# Tuning a nanobody against a Streptomyces DUF3846 protein

The surface this nanobody covers is mostly a helix near the C-terminus of the target, a DUF3846 domain-containing protein from Streptomyces. The helix runs from an acidic end, through a largely hydrophobic middle, into a short tail ending in arginine.

Target sequence: MRIMTVTPTDVVYEVHSADATSLTTLQAECGGPVEAISLTADRVMWVHEDGKSLGQPFNRRATAALKAAGRAFPGDWIAGTAVITGRKGPETTSLTDEQLARTYQDLAIR

Starting nanobody: EVQLVESGGGLVQAGGSLRLSCVASGITLSSNANAWYRQPPGNERDWVATIFLSATVYADSVKGRFTVSRDNAKNTLYLQMNSLEPEDTATYYCWDFAADIWGQGTLVTVSS

Structure prediction before any mutation:
Amino acid sequence: MRIMTVTPTDVVYEVHSADATSLTTLQAECGGPVEAISLTADRVMWVHEDGKSLGQPFNRRATAALKAAGRAFPGDWIAGTAVITGRKGPETTSLTDEQLARTYQDLAIR
Amino acid sequence: EVQLVESGGGLVQAGGSLRLSCVASGITLSSNANAWYRQPPGNERDWVATIFLSATVYADSVKGRFTVSRDNAKNTLYLQMNSLEPEDTATYYCWDFAADIWGQGTLVTVSS
Repeated sequence: MRIMTVTPTDVVYEVHSADATSLTTLQAECGGPVEAISLTADRVMWVHEDGKSLGQPFNRRATAALKAAGRAFPGDWIAGTAVITGRKGPETTSLTDEQLARTYQDLAIR
Repeated sequence: EVQLVESGGGLVQAGGSLRLSCVASGITLSSNANAWYRQPPGNERDWVATIFLSATVYADSVKGRFTVSRDNAKNTLYLQMNSLEPEDTATYYCWDFAADIWGQGTLVTVSS
């Protein structure tokens, strides 16, 4: 299983484990209870559900990915660490190589 | 010193083909996501294509006409451009995600 973590300090890394898509792993990576944001039909971004109210820092790469997916309203932004996973219907899935390539592109700051 | 050097640009007639190269030094391309971007005259820089491992993704405007590839032994990224259109006229840049650096670019001009 393979997911991607994006920190507000511009660190991007893959998490590889048998339980990478589990709620426990998502919460550990985001630092608490999480909420899901659909990026596309097959990719989801996970963030701390209270990140802004907890004062977590601006995540410029995660915000860029939100905007690249066309999911941002004006003034939307991402606080704290974000995790990106695959999705198939209601199921959270591992990222494929193609989904990773697209995700690296979405995270690129231009 | 980390460096990306693009080459292979030039003047080509519409419908023609061109192959761009990007040679990396100071970094290893095979462990990263690499991309091509282009900047048309007087416009913003646009994403063209990305390669990660064996997976490739393309902007809709170039899908089916352009192919990105990488030769890991030569530490070189390629862009094969076929069926070129005047709208493909731009300076083409190579990019490495991990180093977050750009080359100096190579100009492609497509005449009608």

None of these nanobodies has been made or assayed, so the structures and binding effects are all predictions. Numbering is sequential along each chain and follows no antibody scheme. Every mutation is in the binder, and each variant is compared with the parent sequence, meaning the best design so far.

## CDR1, CDR2 and the target helix

We begin with L to G at position 53, in CDR2, where the leucine rests against target D97. In this parent, the mutation is predicted to be strongly unfavorable to binding. No reliable bound pose emerges. Glycine removes packing and loosens the backbone, and either could matter in this background.

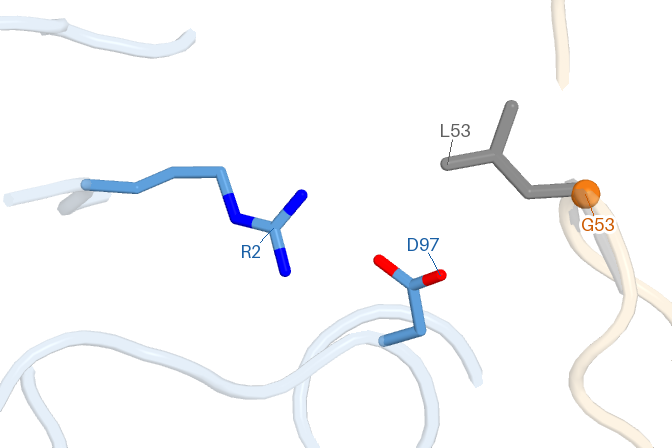
L to G at position 53 near target R2 and D97, with the old side chain in gray, the new one in orange and target residues in blue. Here and below, any dashes link polar atoms that lie close in one sampled model; the text follows the consensus of the predictions, so the two can differ.

Next, A to I at position 33 comes with F to M at position 97. The CDR1 alanine touches target Y104, while the CDR3 phenylalanine covers target V12, Y104 and L107. Of parent and variant, the better predicted binder is the parent, by far. The variant has no dependable placement. Isoleucine may crowd Y104 and methionine may be a poor substitute for a flat ring, but the effects cannot be separated here.

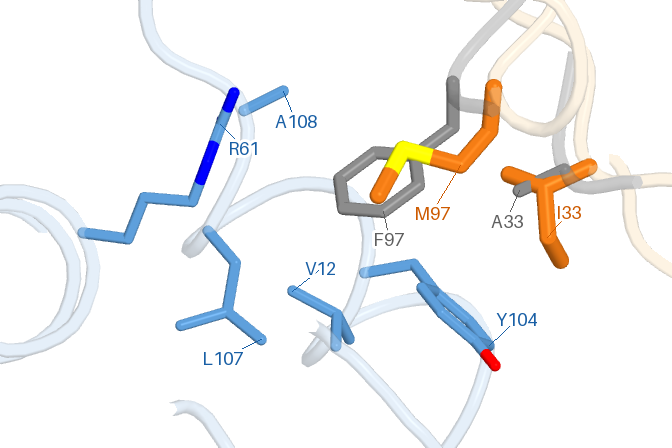
A to I at position 33 and F to M at position 97, with target V12, R61, Y104, L107 and A108.

A to K at position 55 changes a CDR2 residue lying against target D97 and E98. With lysine in place, the target is predicted to be engaged much worse than by the parent. The bound geometry becomes uncertain. Although the charges look complementary, this spot may suit a short side chain better than a long, flexible one.

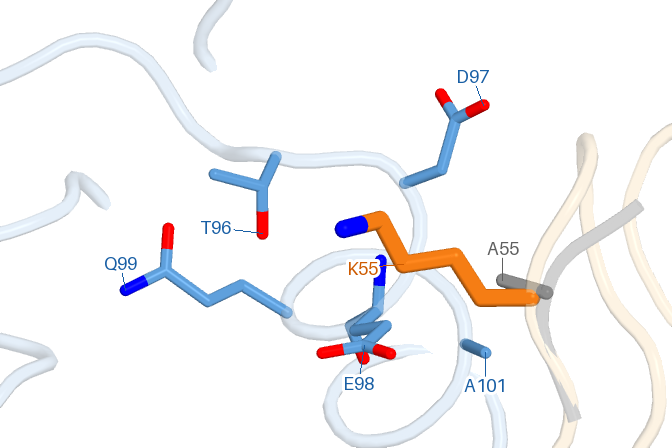
A to K at position 55, overlaid on the parent's pose beside target D97, E98 and A101.

T to K at position 50 replaces a CDR2 threonine that hydrogen bonds to target Q105. When this is modeled, the complex is greatly destabilized, and no convincing pose remains. Lysine probably cannot reproduce that short-range bond, and it brings positive charge toward target R102 and R110.

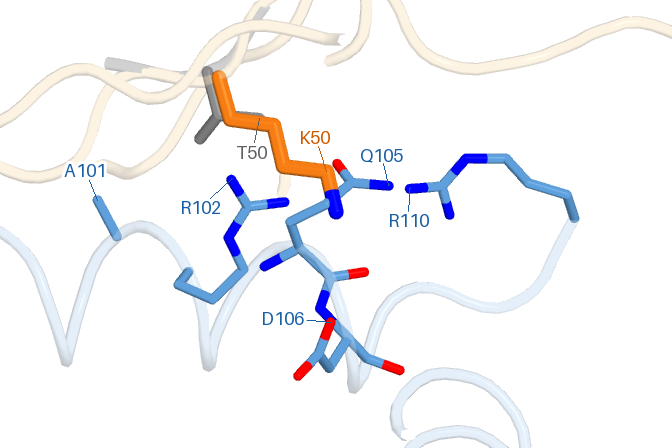
T to K at position 50, overlaid on the parent's pose with target R102, Q105 and R110.

N to R at position 32 alters a CDR1 residue with no consistent target contact. It seems from the prediction that this mutation favors binding, and the variant becomes the parent. The arginine makes no lasting contact either, so the contacts do not explain the gain.

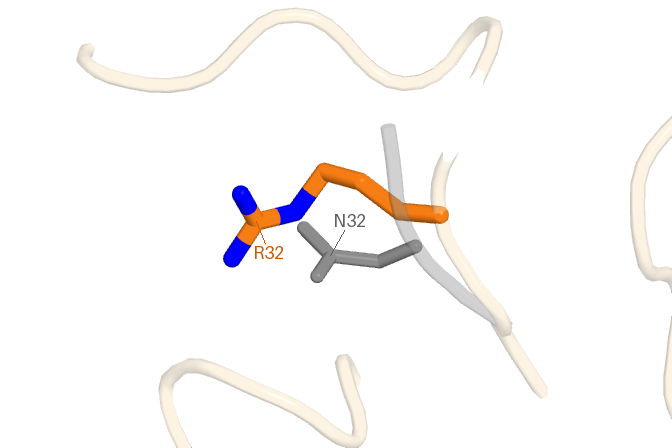
N to R at position 32, with no target residue close enough to draw.

V to Q at position 57 affects a CDR2 valine lying across target A101 and R102. Between the two sequences, the parent is expected to bind far better. The variant cannot be placed with confidence. A compact hydrophobe plausibly suits alanine's methyl group and arginine's aliphatic stem better than a longer, polar side chain does.

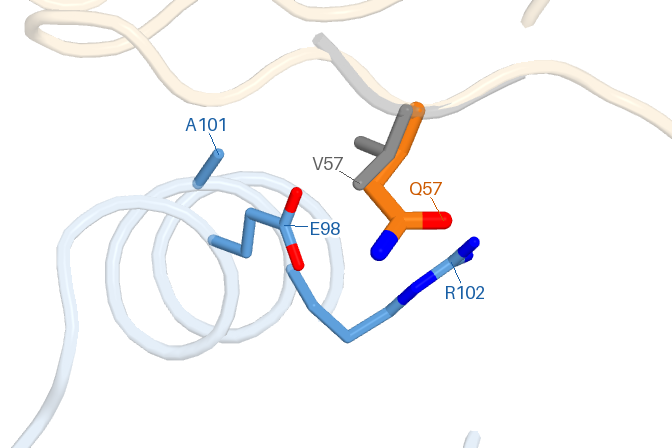
V to Q at position 57, overlaid on the parent's pose with target E98, A101 and R102.

Next door is T to G at position 56, where the threonine has no regular contact with the target. With glycine there, modeled engagement is better than the parent's, so this mutation is carried forward alongside R32. Glycine also stays clear of the target, but binder T50 now packs against target Q105. Extra backbone freedom may let CDR2 settle more closely.

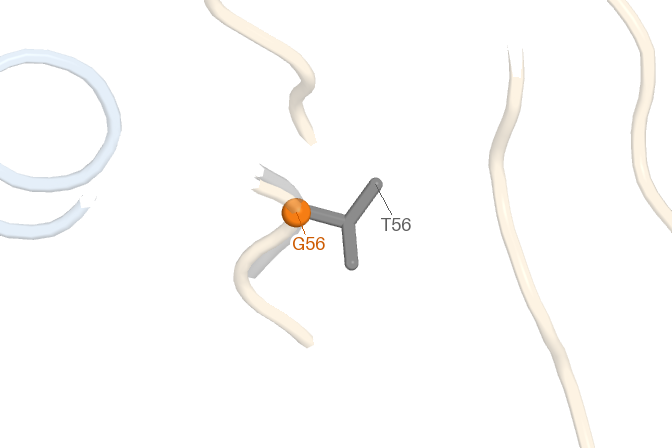
T to G at position 56, with no target residue near enough to show.

F to L at position 52 replaces the CDR2 ring that sits on target L100, A101 and Y104. Modeling this gives a much less stable complex. Leucine keeps L100 and Y104, but trades A101 for target D97. Binder R32 gains a hydrogen bond to the backbone of target V12, and binder T50 and V57 pick up new packing. However, framework Y37 and W47 lose their hydrogen bonds to target Q105, and Y37 leaves target R110. The ring may therefore help set how the whole nanobody sits.

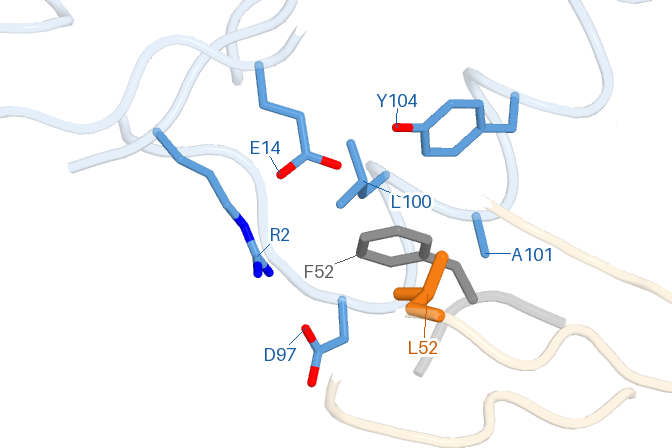
F to L at position 52, with target D97, L100, A101 and Y104 among the surrounding residues.

## CDR3 and the target's tail

A to Q at position 98 changes a CDR3 residue that makes no persistent target contact. The mutation appears inconsequential for predicted binding, and the parent stays. Glutamine finds no partner either, which fits a position outside the interface.

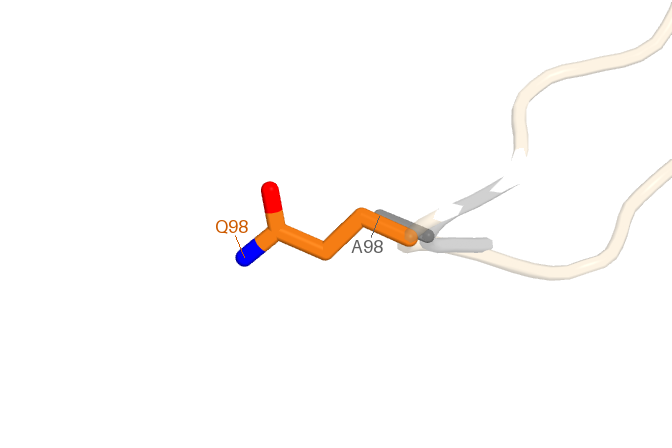
A to Q at position 98, with no target residue within drawing range.

D to Q at position 100 removes a CDR3 charge. This aspartate pairs with target R61 in the starting design, and with target R110 in the current parent. Of parent and variant, the parent is the far stronger predicted binder. Glutamine hydrogen bonds to R61, but the salt bridge is gone. Near these arginines, a neutral amide is probably a weak replacement for a carboxylate.

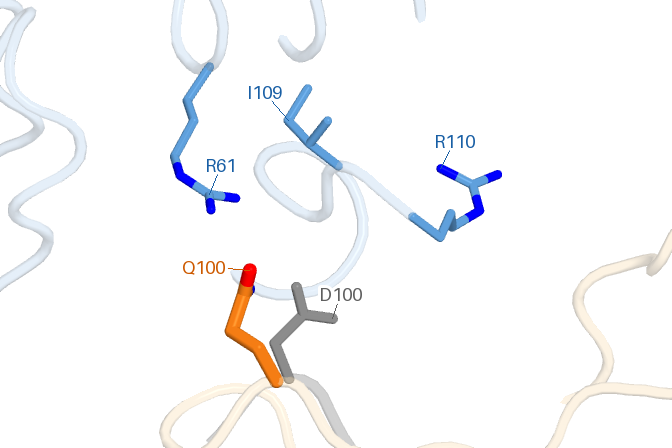
D to Q at position 100, with target R61, I109 and R110.

## The loops around target D97 and Y104

L to N at position 53 is paired with A to R at position 55. Both original residues touch target D97, and the alanine also meets target E98. With these mutations, the target is engaged far worse in the model. Asparagine hydrogen bonds to D97, arginine lies against both acids without a salt bridge, and binder F52 reaches D97, while binder T50 loses its packing on target Q105. The result echoes lysine at 55, though the asparagine could share the blame.

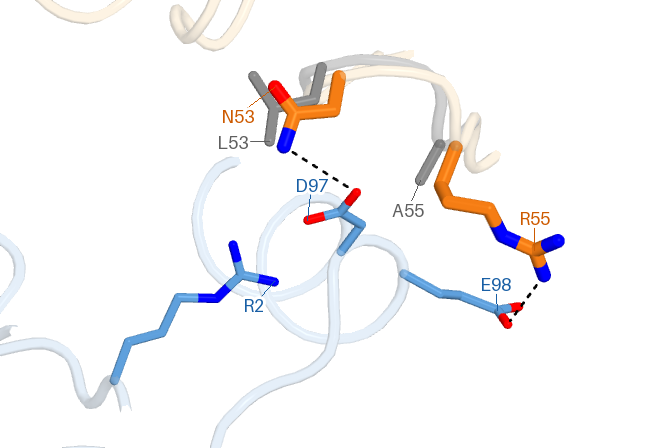
L to N at position 53 and A to R at position 55, with target R2, D97 and E98.

S to E at position 30, in CDR1, comes with A to D at position 98, in CDR3. Neither original residue has a stable target contact. The modeled complex is essentially unaffected, and the parent is retained. Both acids remain off the interface, which may be why they are tolerated.

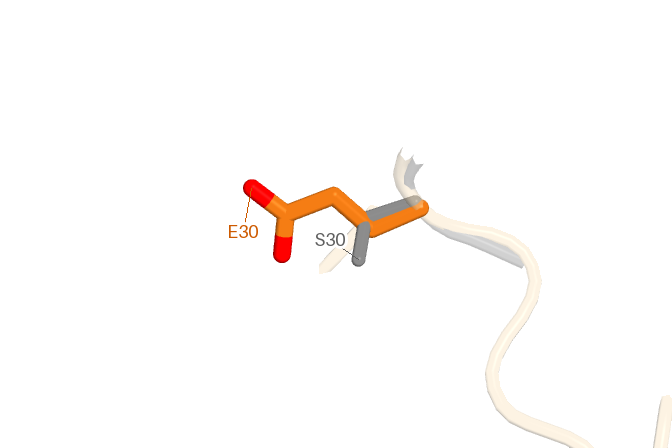
S to E at position 30, with no target residue close enough to appear.

A to Y at position 33 puts a ring where alanine meets target Y104. This is predicted to be highly unfavorable to binding, and the variant lacks a trustworthy pose. As with the isoleucine-containing variant, the likely trouble is too little room beside Y104.

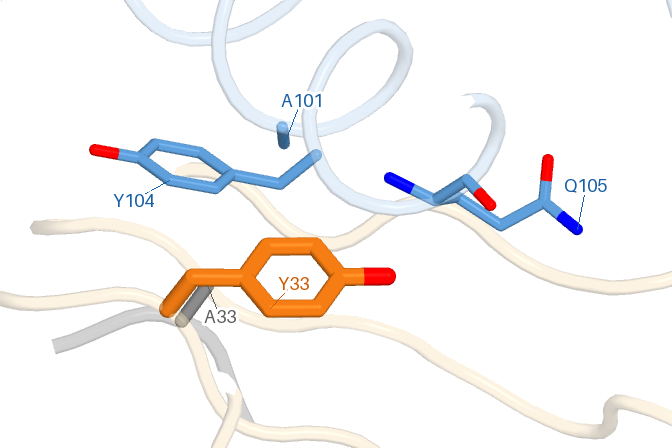
A to Y at position 33, with target A101, Y104 and Q105.

F to L at position 52 now accompanies L to G at position 53, replacing side chains that touch target L100, A101, Y104 and D97 between them. The better predicted binder is the parent, by a wide margin. No well-defined complex emerges. Leucine at 52 is already costly alone in this parent, so the result says little about the glycine.

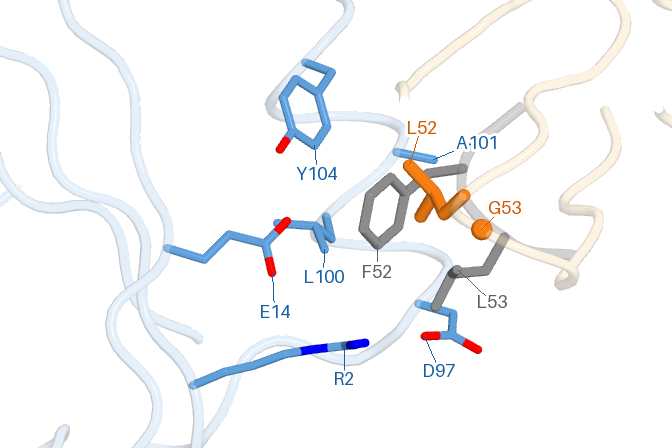
F to L at position 52 and L to G at position 53, with target D97, L100, A101 and Y104.

F to L at position 97 changes the CDR3 ring, which in this parent spans target V12, Y104, L107 and A108. With leucine in place, the target is expected to be held much more weakly. Only the Y104 contact survives. Together with the methionine-containing variant, this suggests that the patch needs an aromatic ring's breadth as well as its hydrophobicity.

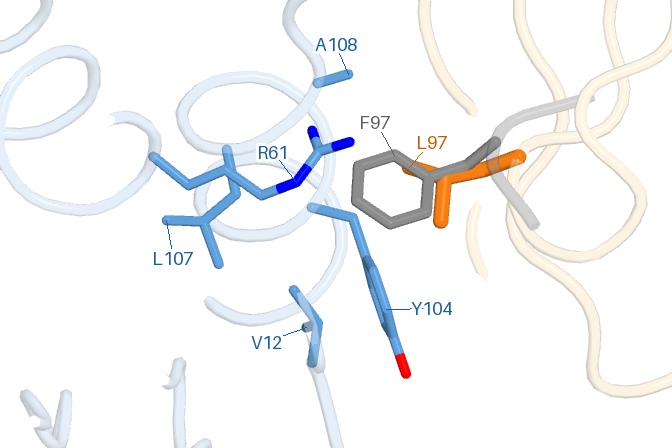
F to L at position 97, with target V12, Y104, L107 and A108.

S to E at position 30 is combined with L to G at position 53. The serine has no regular target contact, and the leucine leans on target D97. When the pair is modeled, the complex is stabilized, and the variant becomes the parent. Glutamate stays off the target, glycine only grazes D97, and binder F52 now packs against D97. Neither mutation can be credited alone. Since this glycine fares badly in the starting design, its effect apparently depends on the surrounding sequence, perhaps E30, R32 or G56.

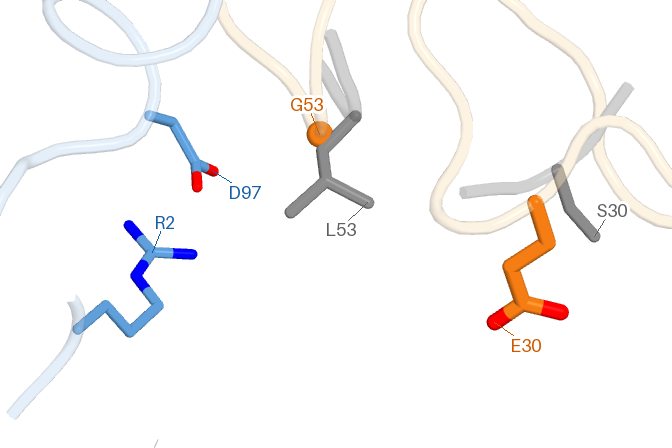
S to E at position 30 and L to G at position 53, with target R2 and D97.

## What this surface wants

That last variant is the best overall, and is predicted to bind far better than the starting design, with a confidently modeled interface. It carries E30, R32, G53 and G56.

Final nanobody: EVQLVESGGGLVQAGGSLRLSCVASGITLESRANAWYRQPPGNERDWVATIFGSAGVYADSVKGRFTVSRDNAKNTLYLQMNSLEPEDTATYYCWDFAADIWGQGTLVTVSS

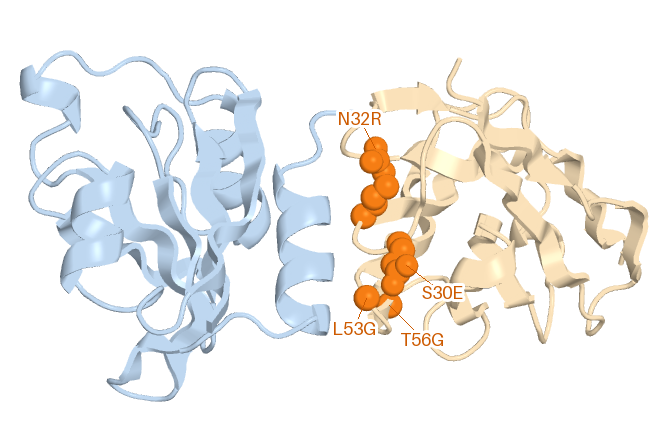
The whole final complex, with the target in pale blue, the binder in pale orange and side chains that differ from the start as orange spheres.

The predictions favor phenylalanines at binder positions 52 and 97, flanking target Y104. The first also covers target E14, D97, L100 and A101, and the second covers target V12, L107 and A108. Around them, they favor a small residue at binder 33, a compact hydrophobe at 57, threonine at 50 for target Q105, and an acid at 100 for the nearby target arginines. Alanine remains the best-supported choice at binder 55.

Binder Y37, W47, W95 and W102 complete the contact with target Q105 and the tail, and the backbone of binder S54 hydrogen bonds to target D97, though none of these is varied here.

The predicted gains come from loop positions that end up with little or no target contact: arginine at 32, glycine at 56 and, in that background, glutamate at 30 together with glycine at 53. Binder position 98 looks tolerant. The models argue against shrinking either phenylalanine, adding bulk at 33, putting long polar side chains at 50 or 57, neutralizing 100, or placing a long basic residue at 55 just because the target is acidic there.